The target was a bacterial KaiB domain-containing protein.

Target sequence: MATYALKLYVTGQTPRSERAIANLQMLCENQLQGQYQLIIVDVLEFPGLAEEEKIIATPTLIKELPPPLRRIIGDLSDSTEVLSGLDIHRFGPSVPGNLADRPQGDA

Starting nanobody (VHH), numbered sequentially along the chain: EVQLVESGGGLVQPGRSLTLSCAASGFSSIRAQMGWYRQAPGKQRELVAAIAYGGTKYADSVKGRFTISRDNAKNSIYLQMNSLRPEDTALYYCAAGYNAFRPPDYWGQGTQVTVSS

All structures and effects on binding described here were computed predictions, not measurements.

## Candidate 1: position 101

The first swap was F to L at position 101, in the binder's CDR3 loop. In the starting design, the initial reference, F101 lay against target V10, G12, Q13, I21, I40 and D42. The variant was predicted to be a far worse binder and could not be placed reliably on the target. Leucine is hydrophobic but lacks a broad, flat ring, which this patch may need.

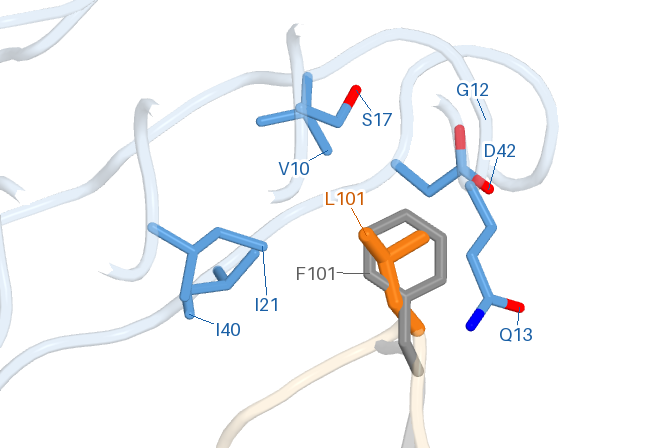
F to L at binder position 101, with the old side chain in gray, the new one in orange, and target residues including V10, I21 and I40 in blue. These views use one predicted model apiece and draw its polar contacts as dashes; some don't hold up in repeat predictions, and the text doesn't count them.

## Candidate 2: position 101

F to S at position 101 put a small polar group in place of the same ring beside target V10, I21 and I40. Predicted affinity fell sharply, and no dependable binding arrangement emerged. Serine was probably too small and too polar to cover these hydrophobic residues.

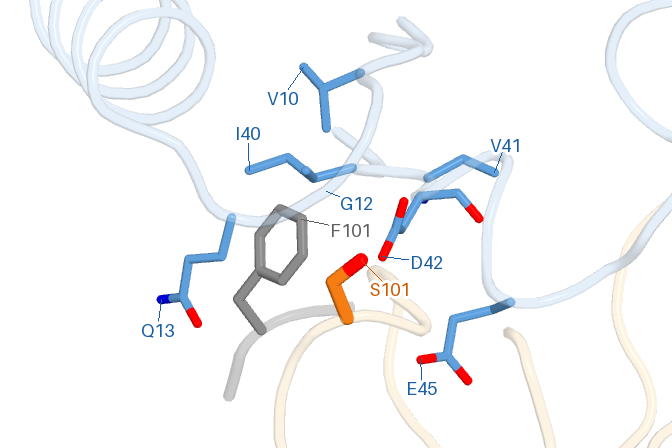
F to S at binder position 101, overlaid on the earlier design's pose, with target V10, G12, Q13 and I40.

## Candidate 3: positions 57, 98 and 99

This candidate combined K to Y at position 57 in CDR2 with Y to V at 98 and N to Y at 99 in CDR3. K57 had formed a salt bridge with target E45. Y98 had touched target Q37 and I39 and shared a backbone hydrogen bond with I40, against which N99 also rested.

Together, the swaps appeared to compromise modelled binding severely, leaving the binder's placement uncertain. Losing a charge pair, removing a ring or crowding I40 could each have contributed.

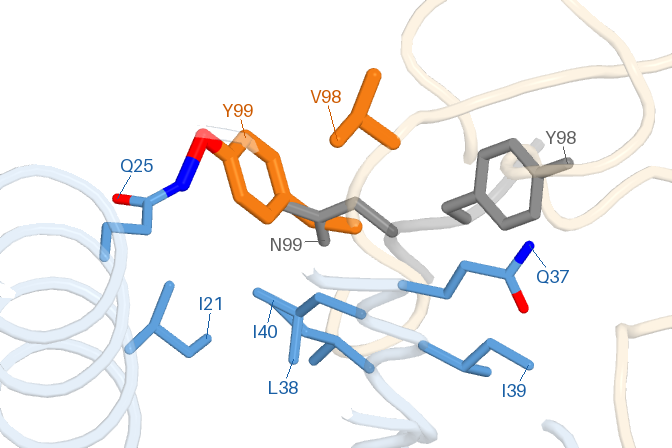
N to Y at binder position 99 and Y to V at 98, near target Q25, Q37, I39 and I40.

## Candidate 4: position 99

N to F at position 99 changed only the asparagine resting on target I40. The variant was predicted to bind far less well than the reference, and its contacts could not be assigned with confidence. A large ring may not fit here, which could also have affected the tyrosine in candidate 3.

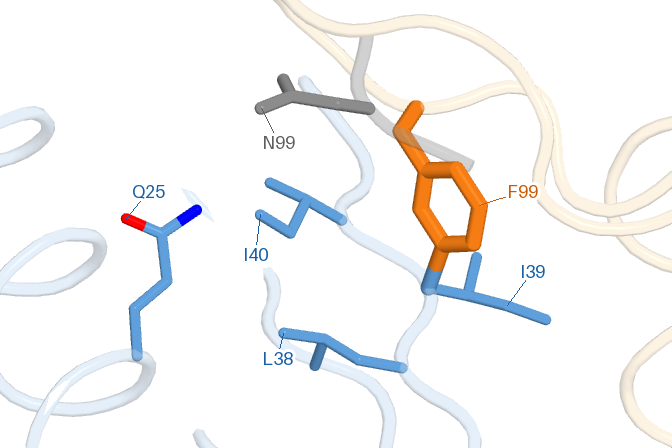
N to F at binder position 99, with target Q25, L38, I39 and I40.

## Candidate 5: position 101

F to Y at position 101 added a hydroxyl to the ring lying among target V10, G12, Q13 and I21. Computed affinity worsened, though less than with leucine or serine, and the complex was poorly defined. Keeping the ring probably helped, while the hydroxyl may have been hard to accommodate.

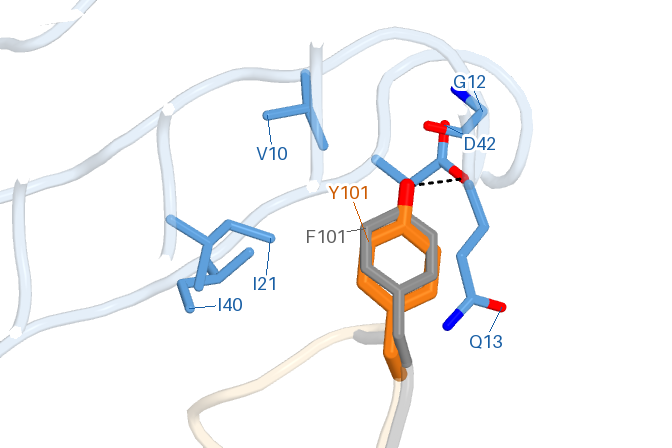
F to Y at binder position 101, among target V10, G12, Q13 and I21.

## Candidate 6: position 98

Y to I at position 98 replaced the residue that touched target Q37 and I39 and paired with the I40 backbone. In the prediction, the swap greatly weakened binding and left no reliable placement. Isoleucine has the same backbone bonding groups, so the tyrosine side chain probably mattered, through packing or by supporting the loop's shape.

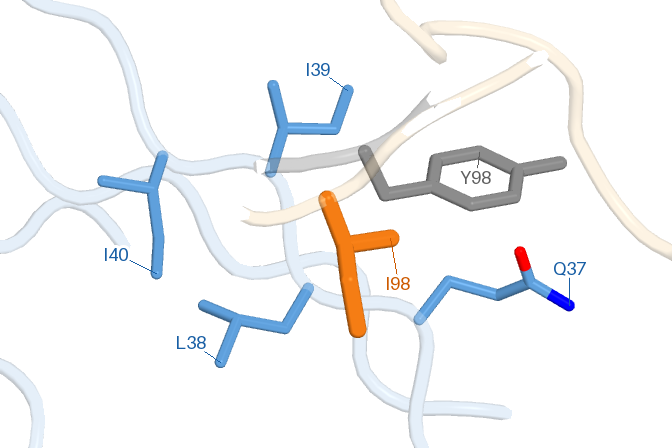
Y to I at binder position 98, beside target Q37, L38, I39 and I40.

## Candidate 7: position 97

G to R at position 97 added a long, positive side chain at a CDR3 site that had no persistent target contact. The variant was predicted to be a better binder and became the reference. R97 formed a salt bridge with target E45, while binder R31 stopped packing against target Q37. Extra positive charge near the acidic E45 was the likely benefit.

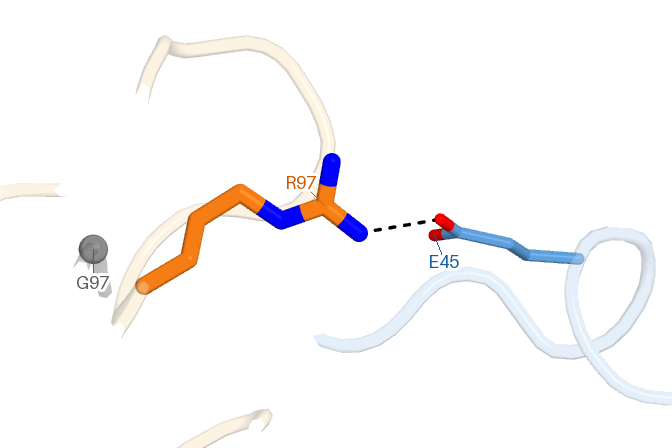
G to R at binder position 97, with target E45.

## Candidate 8: positions 53, 55 and 99

Y to D at position 53 and G to S at 55, both in CDR2, accompanied N to V at 99. In the reference, Y53 lay against target K7 and E53, G55 only grazed target F46 and L49, and N99 touched target I40.

Predicted affinity improved, and all three swaps were carried forward alongside R97. D53 formed a salt bridge with target K7 and touched L49, while S55 settled against target F46, G48 and L49. V99 kept the I40 contact, and binder A100 now packed there too. Charge pairing and closer packing were both plausible causes, but no swap was tested alone.

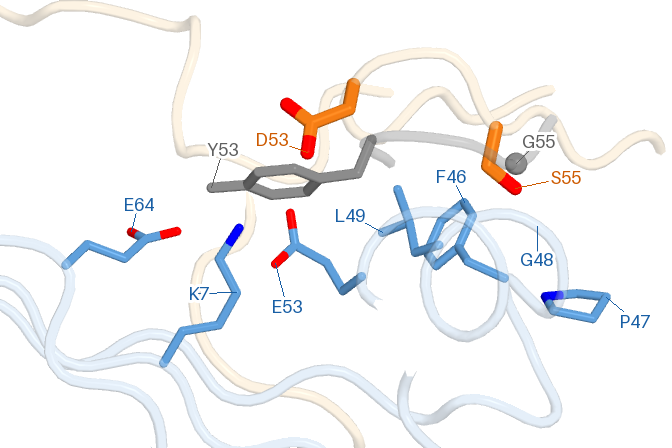
Y to D at binder position 53 and G to S at 55, with target K7, F46, G48, L49 and E53.

## Candidate 9: position 101

F to S at position 101 was repeated in the updated reference, where the ring touched target V10, G12, Q13, I21 and D42. The swap again appeared to impair computed binding severely, with no trustworthy arrangement of the complex. The gains elsewhere evidently could not substitute for the ring.

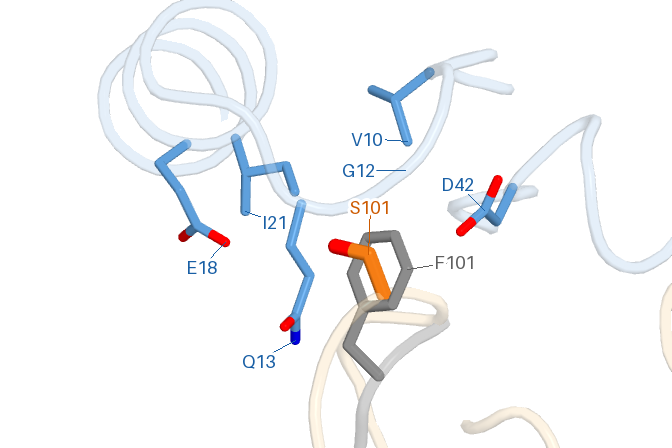
F to S at binder position 101, with target V10, Q13, E18, I21 and D42.

## Candidate 10: position 97

R to Y at position 97 exchanged the arginine paired with target E45 for a neutral aromatic residue. The variant was modelled as a much poorer binder than the reference, and its position on the target was uncertain. Loss of the charge may have been compounded by a rigid ring that fitted badly.

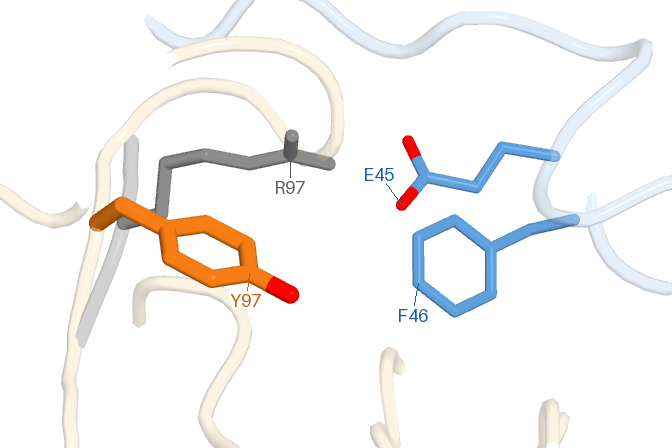
R to Y at binder position 97, overlaid on the earlier design's pose, with target E45 and F46.

## Candidate 11: position 31

R to M at position 31, in CDR1, replaced a residue that touched target I39 and formed a salt bridge with E64. Predicted affinity was roughly maintained, and the reference was kept. M31 only brushed I39, and binder A100 no longer packed against target I40. The E64 salt bridge thus seemed dispensable, as charge pairs exposed to water often are.

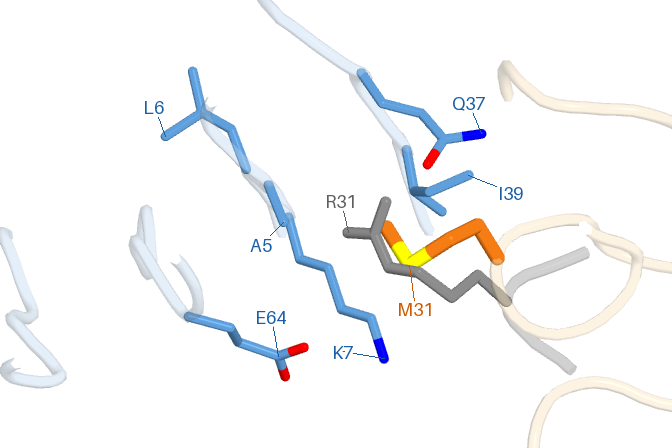
R to M at binder position 31, near target A5, Q37, I39 and E64.

## Candidate 12: position 97

R to E at position 97 reversed the charge of the residue paired with target E45. The swap appeared to weaken modelled binding. E97 made no lasting target contact, and repulsion from E45 was a likely cause.

Elsewhere, binder Q33 lost its hydrogen bond to the target I40 backbone, and binder K57 stopped packing against E45. New contacts from binder R31 to target K7, and from binder D53 to target Y9 and E53, did not make up the difference.

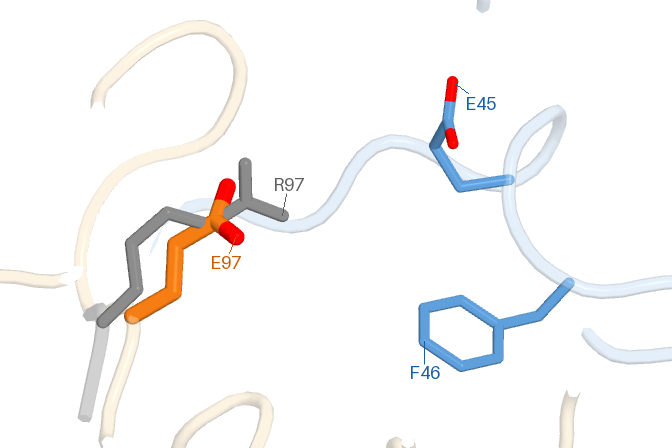
R to E at binder position 97, with target E45 and F46.

## Candidate 13: position 52

A to L at position 52 enlarged a CDR2 side chain that touched target F46 and L49. The variant was predicted to bind better than the reference and replaced it. L52 kept both contacts and reached target I39 and V41, while binder Q33 also came to rest on I39. Leucine probably filled hydrophobic space that alanine had left open.

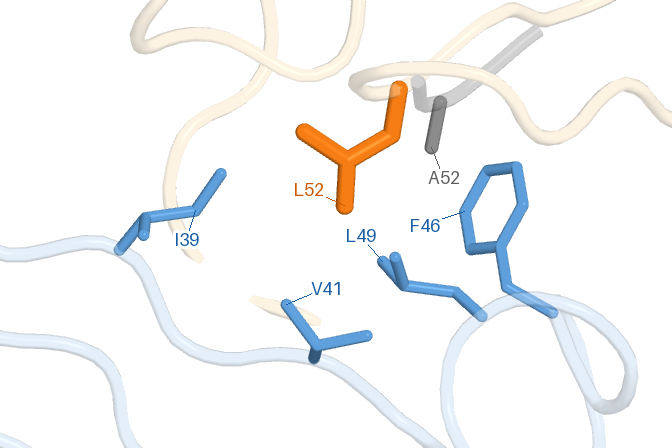
A to L at binder position 52, among target I39, V41, F46 and L49.

## Candidate 14: positions 31, 52 and 98

The swaps were R to Y at position 31, L to R at 52 and Y to N at 98. In the reference, R31 hydrogen-bonded to target Q37 and paired with E64. L52 sat among target I39, V41, F46 and L49, and Y98 shared a backbone hydrogen bond with target I40.

Computed affinity dropped steeply. Y31 lay against target A5, I39, E64 and L65, and N98 kept the backbone bond and touched I39, but R52 retained only V41 and F46. Binder Q33 lost its contacts with target I39 and I40, and binder S55 left target L49. A charge in the hydrophobic patch was a plausible cause, though so was the loss of Y98, given candidate 6.

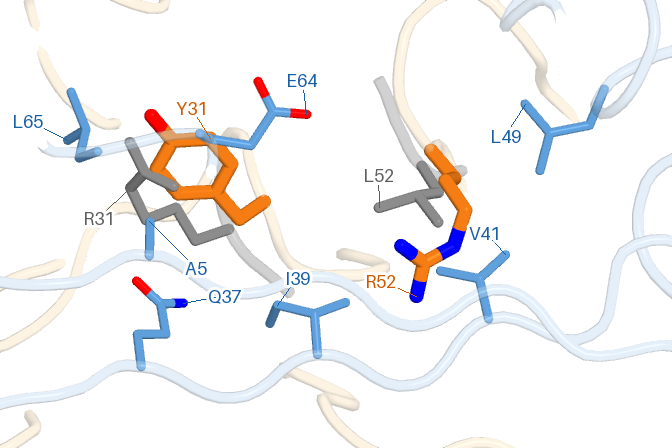
R to Y at binder position 31 and L to R at 52, with target A5, I39, V41, L49 and E64.

## Candidate 15: position 55

S to M at position 55 lengthened a side chain resting on target L49. The swap appeared about neutral for predicted binding and was not retained. M55 touched target G48, L49 and E52, and binder K57 gained contact with target F46. Binder Q33 traded its target I39 and I40 contacts for a hydrogen bond to E45. The added packing may have been worth little, or been offset by this rearrangement.

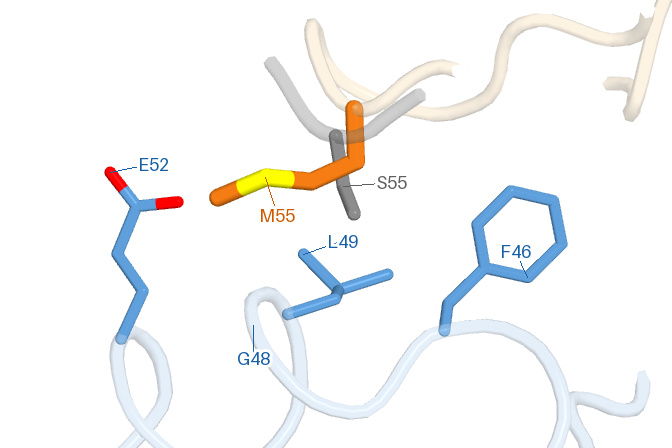
S to M at binder position 55, with target F46, G48, L49 and E52.

## Candidate 16: positions 98, 100 and 101

This candidate combined Y to M at position 98, A to F at 100 and F to L at 101. Y98 and A100 had both hydrogen-bonded to target I40, backbone to backbone. A100 also touched target V41 and D42, and F101 covered the patch around target V10 and I21.

The variant was predicted to be a far worse binder, with no well-defined complex. L101 had been very damaging alone in candidate 1 and may have sufficed here, so the effects of the other swaps remained unknown.

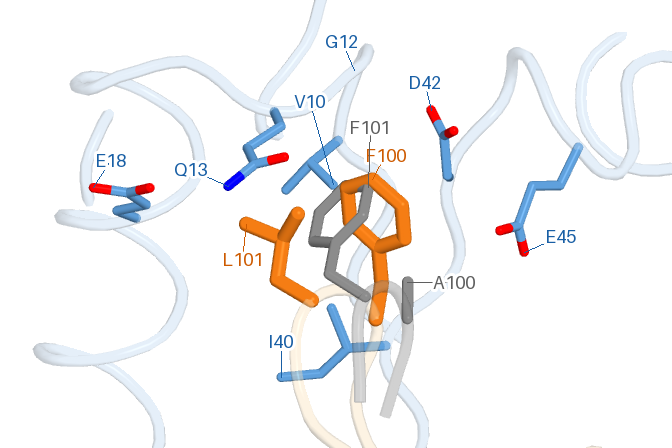
A to F at binder position 100 and F to L at 101, with target V10, Q13, I40 and D42.

## Candidate 17: position 97

R to K at position 97 placed a different positive group at the site paired with target E45. Expected affinity was essentially unchanged, and the reference kept arginine. K97 lacked the salt bridge and only grazed target I39, while binder Q33 lost its contacts with target I39 and I40. Since glycine, tyrosine and glutamate had all fared worse than arginine, positive charge in this region probably mattered more than a particular salt bridge.

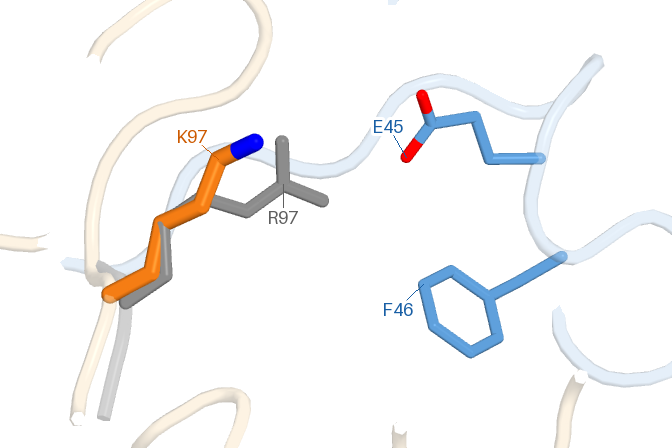
R to K at binder position 97, with target E45 and F46.

## Candidate 18: positions 51, 53 and 55

CDR2 received I to L at position 51, D to Y at 53 and S to N at 55. I51 had made only slight contact with target F46. D53 had paired with target K7, and both D53 and S55 had touched target L49.

The combination appeared to leave modelled binding about level and was not carried forward. L51 had no consistent target contact, and Y53 lay against K7 and L49. N55 touched L49 and hydrogen-bonded to its backbone and to target E52, while binder Q33 shifted to target E45 as in candidate 15. Either the new bonds offset the lost K7 salt bridge, or that bridge had contributed little.

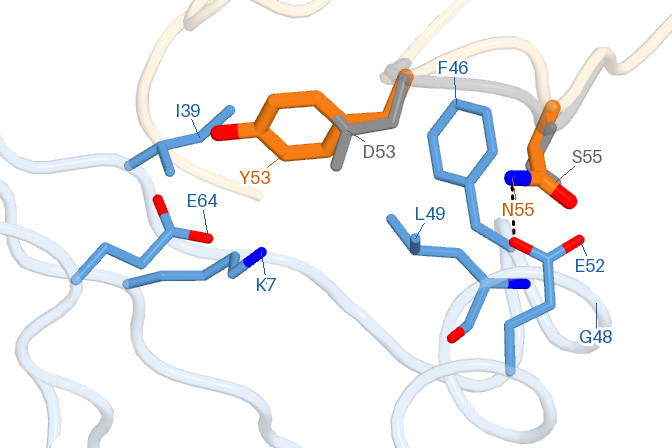
S to N at binder position 55 and D to Y at 53, with target K7, G48, L49 and E52.

## Candidate 19: position 101

F to H at position 101 substituted a smaller, polar ring for the one touching target V10, G12, Q13, I21 and D42. Predicted affinity declined. H101 stayed against Q13 and D42 and hydrogen-bonded to target E18 and D42, but lost V10, G12 and I21. Binder K57 gained contact with target F46. The new polar bonds apparently did not repay the lost hydrophobic packing.

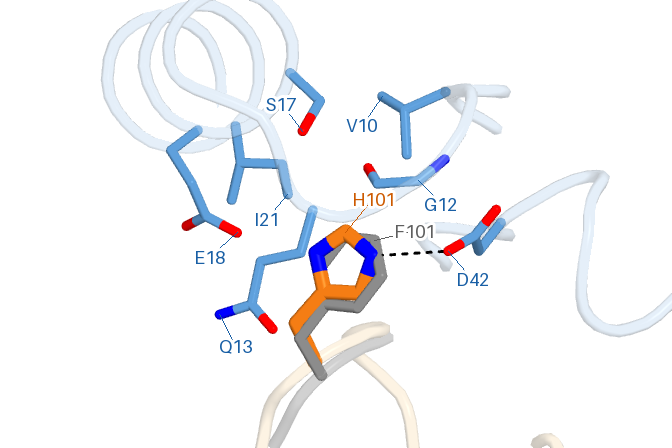
F to H at binder position 101, with target V10, Q13, E18, I21 and D42.

## The resulting design and the target's preferences

The best design overall was candidate 13, predicted to bind far better than the start and modelled with a confident interface. It carried A to L at position 52, Y to D at 53, G to S at 55, G to R at 97 and N to V at 99.

Final sequence: EVQLVESGGGLVQPGRSLTLSCAASGFSSIRAQMGWYRQAPGKQRELVAAILDGSTKYADSVKGRFTISRDNAKNSIYLQMNSLRPEDTALYYCAARYVAFRPPDYWGQGTQVTVSS

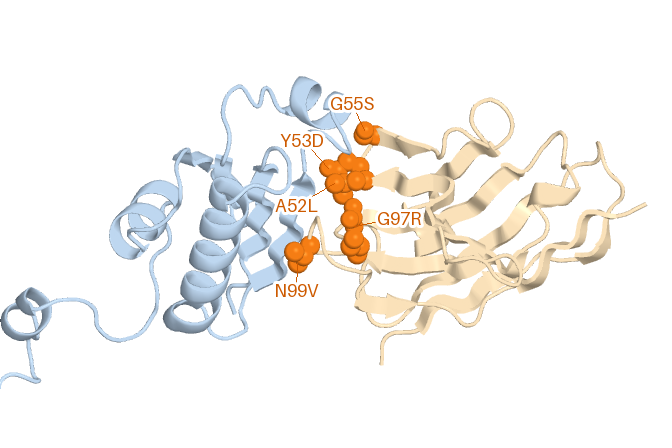
The whole final complex, with the target in pale blue, the binder in pale orange, and side chains that differ from the start as orange spheres.

The predictions favored a CDR3 that paired with the target I40 backbone through binder positions 98 and 100 and laid phenylalanine 101 on the patch around target V10, G12 and I21. Tyrosine was preferred at binder position 98, although its final contacts did not explain why, and compact valine was accommodated at 99. They also favored a positive residue at 97, either arginine or lysine, and leucine at 52 to fill the hydrophobic surface of target I39, V41, F46 and L49.

Binder positions 31, 53 and 55 appeared more permissive, and extra contacts there did not necessarily raise predicted affinity. Binder K57 and R102 formed salt bridges with target E45 and E18, respectively, but neither was tested alone.

The predictions argued against replacing F101, since tyrosine and histidine were costly and leucine and serine much more so. They also disfavored isoleucine at 98, a bulky ring at 99, and glutamate or tyrosine at 97. Arginine at 52 and phenylalanine at 100 were suspect as well, though each was seen only alongside other swaps.